The target was a bacterial PD(D/E)XK endonuclease domain-containing protein.

Target sequence: MAITKQKGDIAEAFVMYLLKTQGFNVLIPWGEDTRYDIVSEKNGIFKRIQVKYVSSNNGVLDVAIRSSNNYNVKPYTSSEIDIIAAFCPLLNKVYFLPLNIIKNRRSLKLRLQQSRNQQKKNVVMAVQYESRFDLLER

Starting binder: MNKEEAEKLRNFTEEEAKKVAREFLKEVLPEEEKEKVDKVSISLWFQLDGDSLSVYVEFKGEILRFFEEV

This is the structural model for those sequences.
């Protein structure tokens, strides 16, 4: 099994577990052509979730938003997915990234700690999206 | 959907399961929607809760459960 597929499977398993601990039902899409991996359900609200395995490098989580080779740069639409769940196993943390921050992007960098030098703009703090299960309930 | 059809669904391919889902939609939707059922993309989602299988169909944003095994 390729290491990339194994990591994806691991992330899905952890996200499904976390969703169950938070009281969600978890649905699996029938087929392989969807742009999402799982569907969450709670109180009749369904969300199509793409799961991503992420690792920390120098205090940054780099979330790949494009899912395969040679695809054009069209943004995700509401007809494709509702949200990305980025799971970092080493931190044991999940980050829920809604469409409004991932559209028109090939990747998104989440900073784990604020830079003392403040040398950067366009920084997104990971804590802002950590454990945002509330985004799946509305 | 009758009991025999439900018991066979667990062994279906994606295309076979979609065929069953479209037949279900034609049974439960208003007459004016029935002609659209074969022309619109649908999505199938399943859930296993213990030994219980549920299957949902999404059609034009509406989500219906068309199978539940107890």
């Amino acid at each position: 099994m390729a290491i990339t597929k194994q990591k994806g499977d691991i992330a899905e398993a952890f996200v499904m577990y976390l969703l169950k601990t938070q009281g969600f039902n978890v649905l699996i899409p029938w087929g392989e052509d969807t742009r999402y991996d799982i569907v969450s359900e709670k109180n009749g609200i369904f969300k199509r979730i793409q799961v991503k395995y992420v690792s920390s490098n120098n205090g940054v989580l780099d979330v790949a938003i494009r899912s395969s080779n040679n695809y054009n740069v069209k943004p995700y639409t509401s007809s494709e997915i509702d949200i990305i769940a980025a799971f970092c196993p080493l931190l044991n943390k999940v980050y829920f990234l809604p469409l409004n921050i991932i559209k028109n992007r090939r990747s998104l960098k989440l900073r784990l700690q604020q830079s003392r030098n403040q040398q950067k703009k366009n920084v997104v703090m990971a804590v802002q999206y950590e454990s945002r299960f509330d985004l799946l309930e509305r | 959907m009758n009991k025999e059809e439900a018991e066979k669904l667990r062994n279906f391919t994606e295309e076979e399961a979609k065929k069953v889902a479209r037949e279900f939609l034609k049974e439960v939707l208003p007459e004016e929607e029935k002609e659209k059922v074969d022309k619109v993309s649908i999505s199938l989602w399943f859930q296993l809760d213990g030994d219980s299988l549920s299957v949902y169909v999404e059609f034009k944003g509406e989500i219906l459960r068309f199978f539940e095994e107890v």

Every structure and binding outcome here was predicted by computation rather than measured.

## Step 1

With W45F + F46R, the predicted interaction with the target suffered badly. In the starting binder's first strand, Trp45 had rested against target Leu27, Pro29, Tyr36, Val39, Phe46 and Arg48 and hydrogen-bonded to Tyr36. The binder's own Phe46 had touched target Ile28 and Trp30. The variant could not be placed reliably, perhaps because it shrank one ring and put a charge on a hydrophobic surface. The starting design remained the running best.

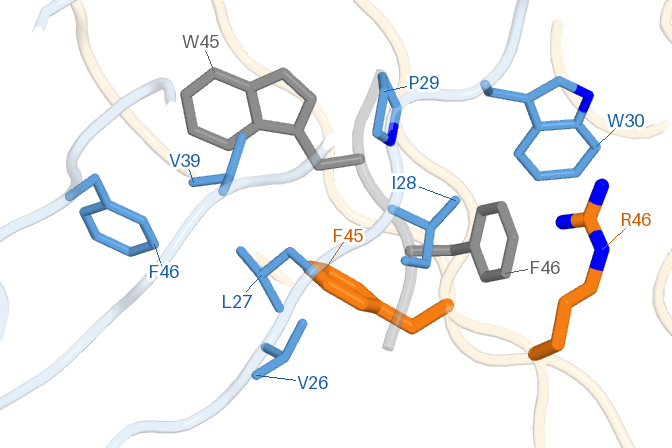
W45F + F46R laid onto the earlier pose, with old side chains gray, new ones orange and target residues, including Leu27, Ile28 and Trp30, blue. In every panel, a dashed line is a polar contact in that particular model; the description keeps to bonds found in a majority of the models.

## Step 2

For E14F + W45I + Q47L, predicted binding weakened relative to the running best. Binder Phe14 kept the old contacts with target Trp30 and Gly31, but Ile45 no longer reached target Tyr36, Phe46 or Arg48, and Leu47 gave up a hydrogen bond to target Asn25. The binder shifted, its Val55 leaving Trp30. New polar contacts from binder Glu58 to Tyr36 and Arg48 apparently did not compensate.

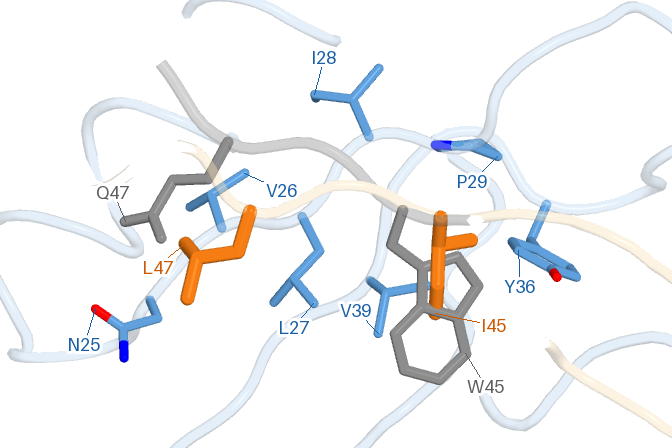
W45I + Q47L beside target Asn25, Leu27, Pro29 and Tyr36.

## Step 3

Following L44I + W45F + F46M, the binder was predicted to bind far less tightly. Binder Leu44 and Phe46 had formed backbone hydrogen bonds with target Trp30 and Ile28, respectively. No dependable pose emerged although all three replacements were hydrophobic, suggesting that this strand needed particular shapes as well.

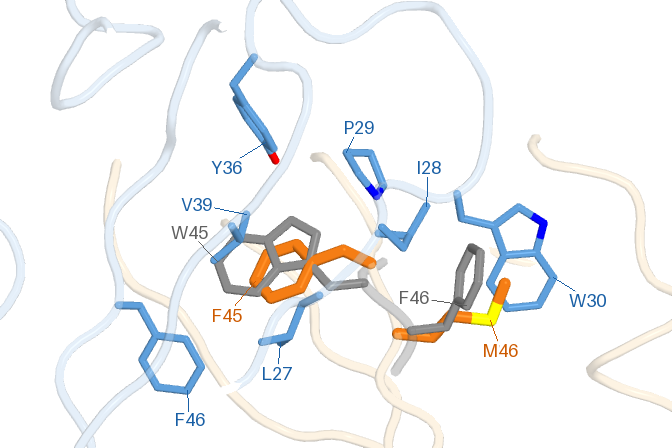
W45F + F46M near target Ile28, Trp30 and Tyr36.

## Step 4

With A17L + L44I in place, the modelled binder plausibly bound worse. Both residues still touched target Trp30, and the backbone hydrogen bond survived. However, binder Val55 lost Trp30 and binder Glu14 lost target Gly31. Extra bulk or altered branching may have disturbed the fit around the tryptophan.

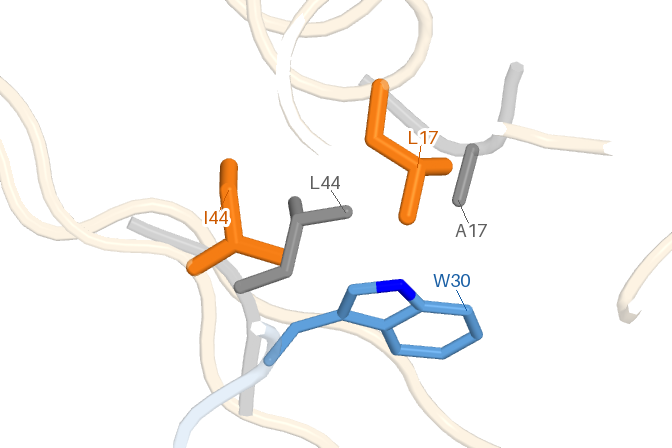
A17L + L44I around target Trp30.

## Step 5

Checked in silico, E14H + A17F looked like a downgrade. Both positions, in the binder's second helix, had contacted target Trp30. A ring replacing alanine's methyl group could have crowded it, but the variant's placement was too uncertain to tell.

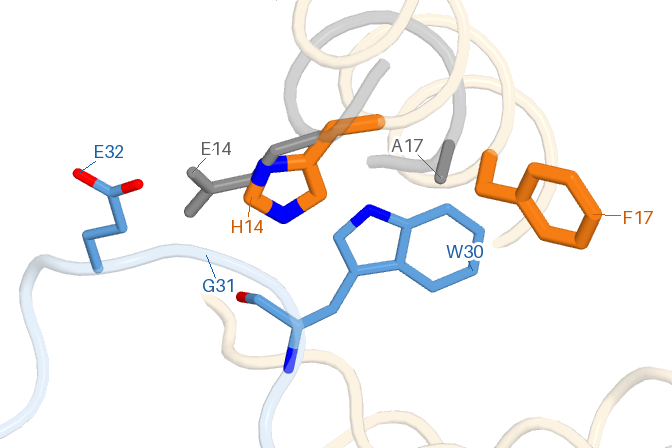
E14H + A17F beside target Trp30, Gly31 and Glu32.

## Step 6

The computed interaction between the target and the F12M + A17W + W45Y variant suffered. Binder Tyr45 preserved the hydrogen bond to target Tyr36 but lacked tryptophan's reach to target Phe46 and Arg48, although binder Glu58 gained a salt bridge to the latter. Binder Trp17 still met target Trp30, Met12 made no lasting contact, and Glu14 lost target Gly31. Either new ring could have been responsible.

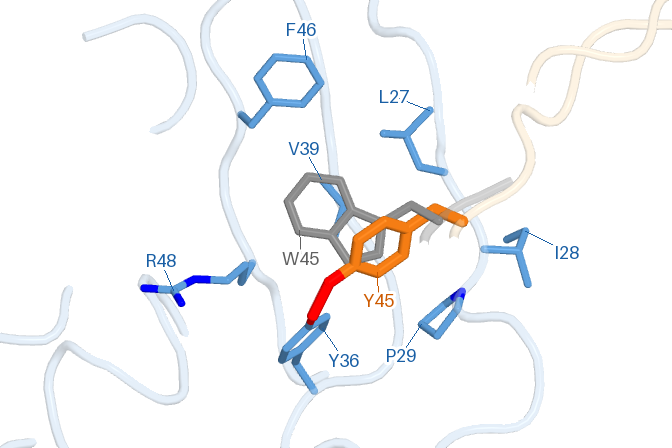
W45Y among target Tyr36, Val39, Phe46 and Arg48.

## Step 7

For S43T + L44M + F46A, predicted binding weakened sharply relative to the running best, and no trustworthy complex emerged. Alanine removed the binder ring that had lain against target Ile28 and Trp30. That was a likely cost, though inseparable from the two nearby strand edits.

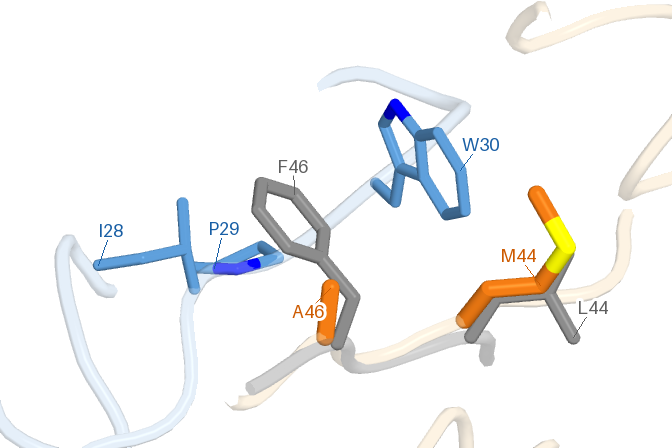
L44M + F46A near target Ile28, Pro29 and Trp30.

## Step 8

Following S43F + W45D + F46L, the binder was expected to bind much less tightly. Its position on the target was unresolved. Among these first-strand edits, W45D offered a short, charged side chain to a largely hydrophobic patch, where shedding water would probably be costly.

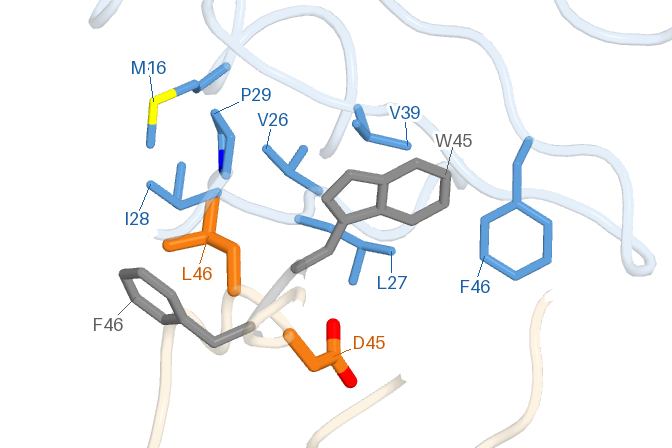
W45D + F46L laid onto the earlier pose near target Leu27, Ile28, Pro29 and Val39.

## Step 9

With L44Y + W45Y in place, the prediction was for far worse binding. There was no reliable pose to inspect. Binder Tyr45 had still allowed one in step 6, hinting that the bulky Tyr44, at a position facing target Trp30, added to the damage.

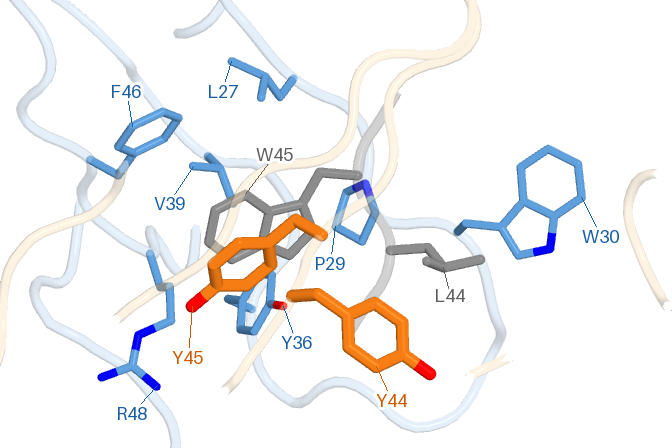
L44Y + W45Y beside target Pro29, Trp30 and Tyr36.

## Step 10

In silico, F12M + F46Y looked like an upgrade. Binder Tyr46 retained phenylalanine's contacts with target Ile28 and Trp30, including the backbone hydrogen bond, while loop residue Met12 only grazed Trp30, as Phe12 had. These unchanged contacts did not explain the gain. Both edits entered the running best.

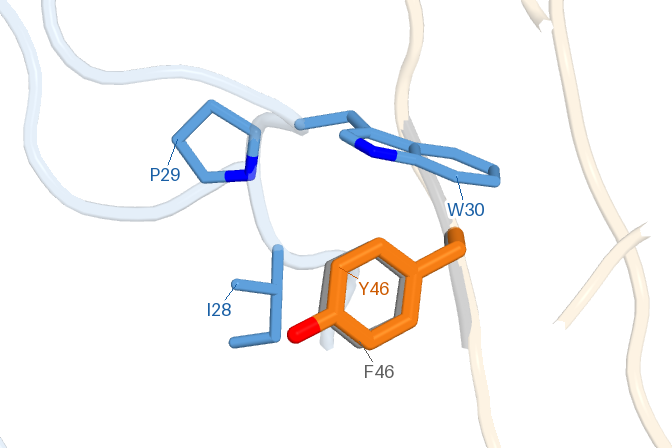
F46Y against target Ile28, Pro29 and Trp30.

## Step 11

The modelled interaction between the target and the E14A + Q47L variant benefited. Binder Glu14 had sat near the similarly negative target Asp33. Alanine kept the contact with target Trp30 without that charge, and binder Lys18 formed a salt bridge with Asp33. Binder Leu47 still touched target Asn25, though it lost the hydrogen bond and a contact with target Leu27. Relief of repulsion seemed a reasonable explanation, but the edits were not separated. Both were carried forward.

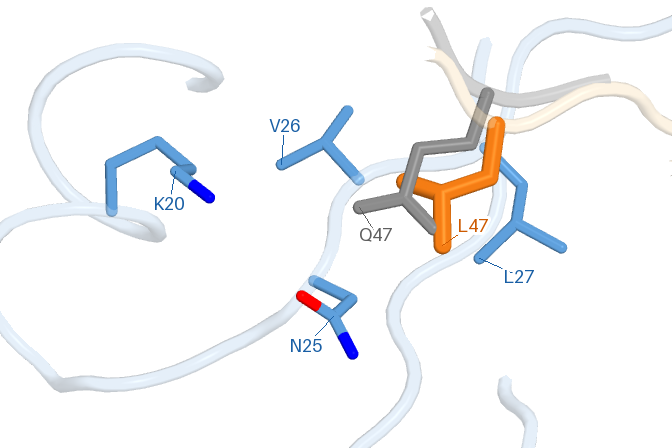
Q47L near target Lys20, Asn25 and Leu27.

## Step 12

For E27K + L64Y, predicted binding was essentially unchanged relative to the running best. These positions, in the binder's second helix and third strand, made no persistent target contact before or after, which probably explained the indifference. Neither edit was kept.

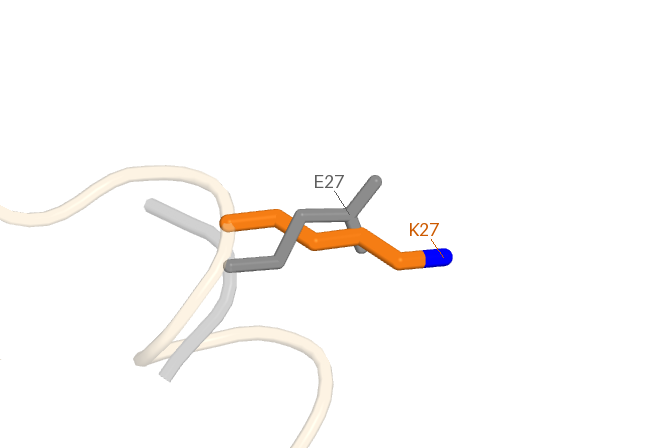
E27K, with no target residue close enough to draw.

## Step 13

Following M12V + W45D, the binder was predicted to hold the target far less tightly. No credible pose remained. Binder Met12 had only brushed target Trp30, whereas Trp45 had covered a broad patch, so losing the tryptophan was the likelier cause.

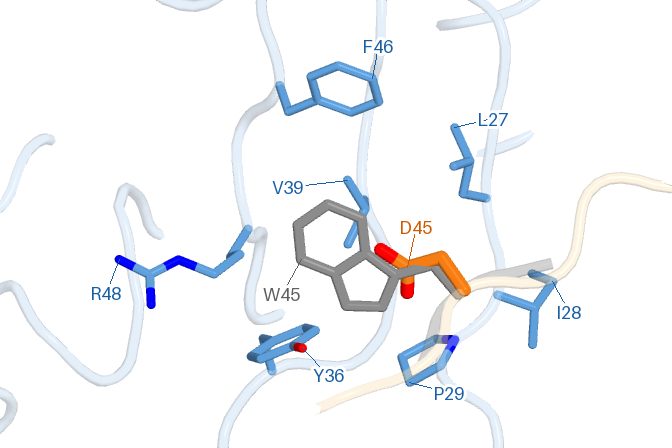
W45D laid onto the earlier pose among target Leu27, Tyr36, Phe46 and Arg48.

## Step 14

With E35K + S43D in place, the modelled binder plausibly bound about the same. Binder Asp43 hydrogen-bonded to target Tyr36, which serine had scarcely reached, while position 35 in the third helix stayed out of contact. The added bond brought no evident net gain, and the pair was dropped.

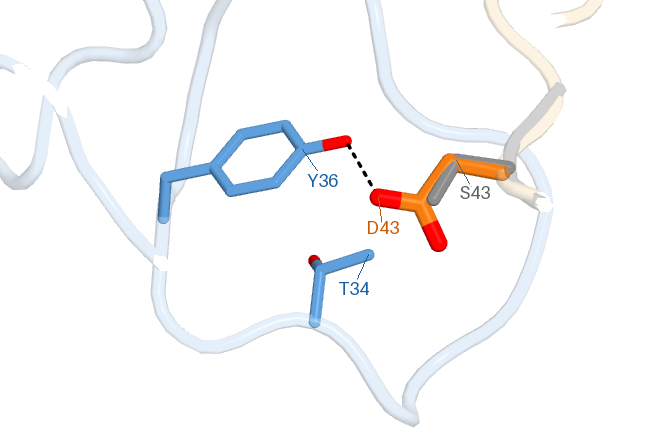
S43D beside target Thr34 and Tyr36.

## Step 15

Checked computationally, A14E + E35K + L44V looked like a downgrade. Binder Glu14 again approached target Asp33, the salt bridge from binder Lys18 disappeared, and binder Leu9 lost target Trp30. Val44 kept leucine's contacts and Lys35 made no steady ones, leaving the restored negative charge as the main suspect.

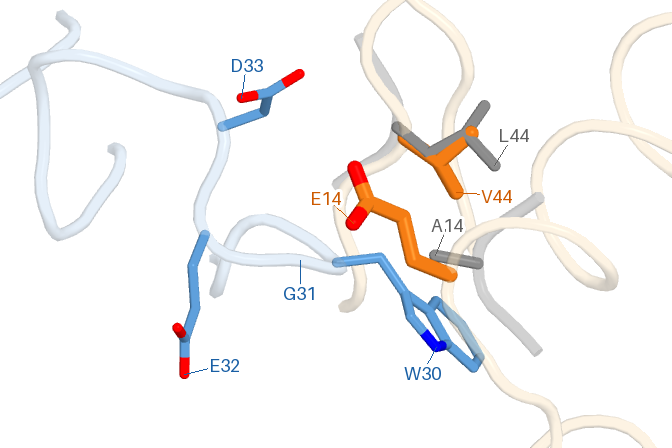
A14E + L44V near target Trp30, Gly31 and Asp33.

## Step 16

With L9Y + S41P + S43D, the predicted interaction benefited. Tyr9, in the binder's first helix, took over leucine's contact with target Trp30. Binder Asp43 hydrogen-bonded to target Tyr36 and lay against both it and Ser78. Pro41 made no steady contact but may have stiffened the binder loop before the strand. Since S43D had brought no clear gain in step 14, its partners here probably mattered. All three joined the running best.

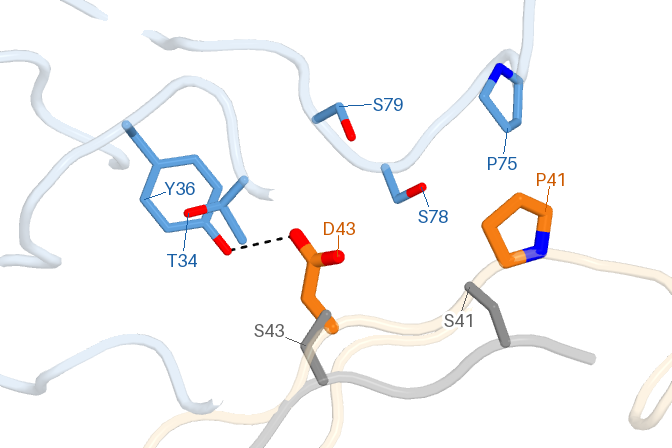
S41P + S43D near target Thr34, Tyr36 and Ser78.

## Step 17

For L44V + L53F + V55A, computed binding stayed about level with the running best. The smaller binder residues Val44 and Ala55 still touched target Trp30. Binder Phe53 and Met12 joined them, the latter adding a backbone hydrogen bond, and Asp43 gained a salt bridge with target Arg48. Meanwhile, binder Tyr9 left Trp30 and Trp45 lost its packing against target Tyr36. Gains and losses seemed to cancel, and the edits were not retained.

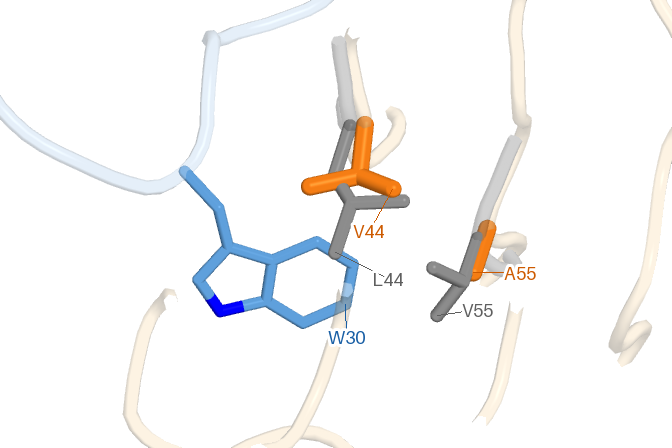
L44V + V55A around target Trp30.

## Step 18

Following A14E + L53F, the binder was expected to bind much less tightly. Phe53, in its second strand, made no stable contact this time. Binder Glu14 regained target Gly31, but the bridge from binder Lys18 to target Asp33 vanished again. New bridges from binder Asp43 and Glu58 to target Arg48 did not rescue the variant. This added to the suspicion against Glu14, though the contacts did not fully explain so large a drop.

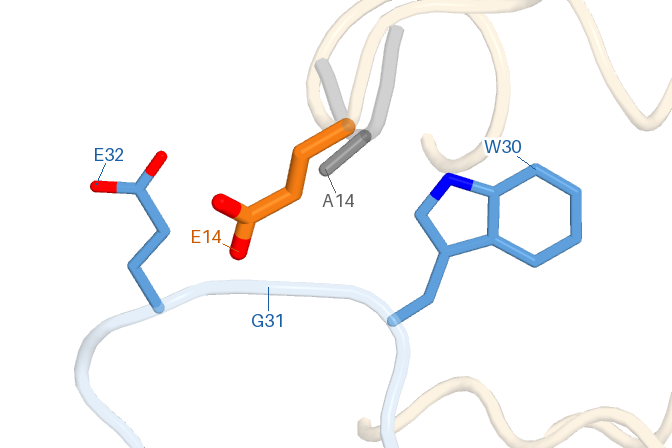
A14E beside target Trp30, Gly31 and Glu32.

## Step 19

In silico, E35K + L44V looked like a wash. Binder Lys35 stayed off the interface and Val44 kept both the backbone bond and the contact with target Trp30, although binder Trp45 no longer lay against target Tyr36. The running best stood. This pair's neutrality pointed to A14E as the liability in step 15, albeit on an earlier design.

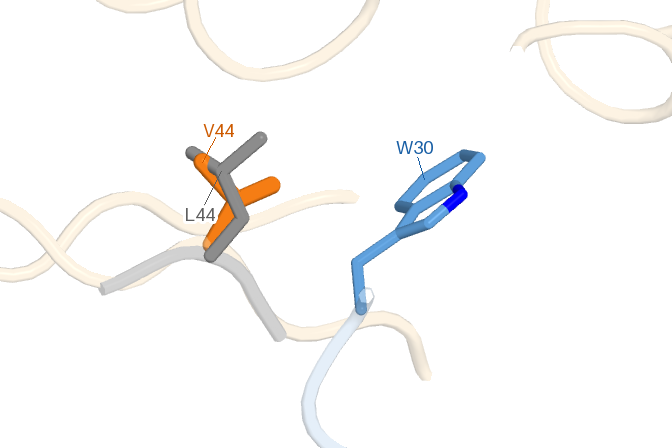
L44V against target Trp30.

## The best design and what the target favored

The overall best design came from step 16 and carried L9Y + F12M + E14A + S41P + S43D + F46Y + Q47L. It was predicted to bind far better than the start, with a confidently modelled interface.

Final binder: MNKEEAEKYRNMTAEEAKKVAREFLKEVLPEEEKEKVDKVPIDLWYLLDGDSLSVYVEFKGEILRFFEEV

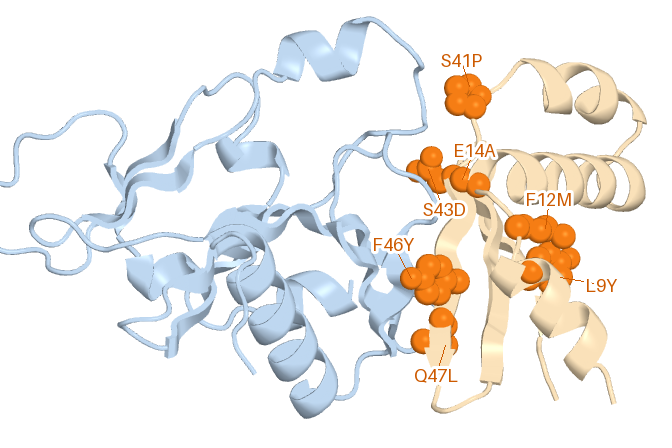
The final complex, with the target pale blue, the binder pale orange and side chains that differ from the start as orange spheres.

The predictions favored a binder strand whose positions 44 and 46 formed backbone hydrogen bonds with target Trp30 and Ile28. Leucine or valine suited position 44, and phenylalanine or tyrosine suited 46. Between them, binder Trp45 covered the patch around target Leu27, Pro29, Val39 and Phe46 and hydrogen-bonded to Tyr36. Binder Tyr56 and Ile63 extended that hydrophobic cover, while Asp43 and Leu47 met target Tyr36 and Asn25 at either end.

They also favored a close fit around target Trp30, supplied by binder Tyr9, Val55 and small alanines at 14 and 17, with positive Lys18 facing target Asp33. The changes to avoid, each tested only alongside other edits, were replacing binder Trp45, removing the ring at 46, enlarging Ala17 and placing a negative charge at 14.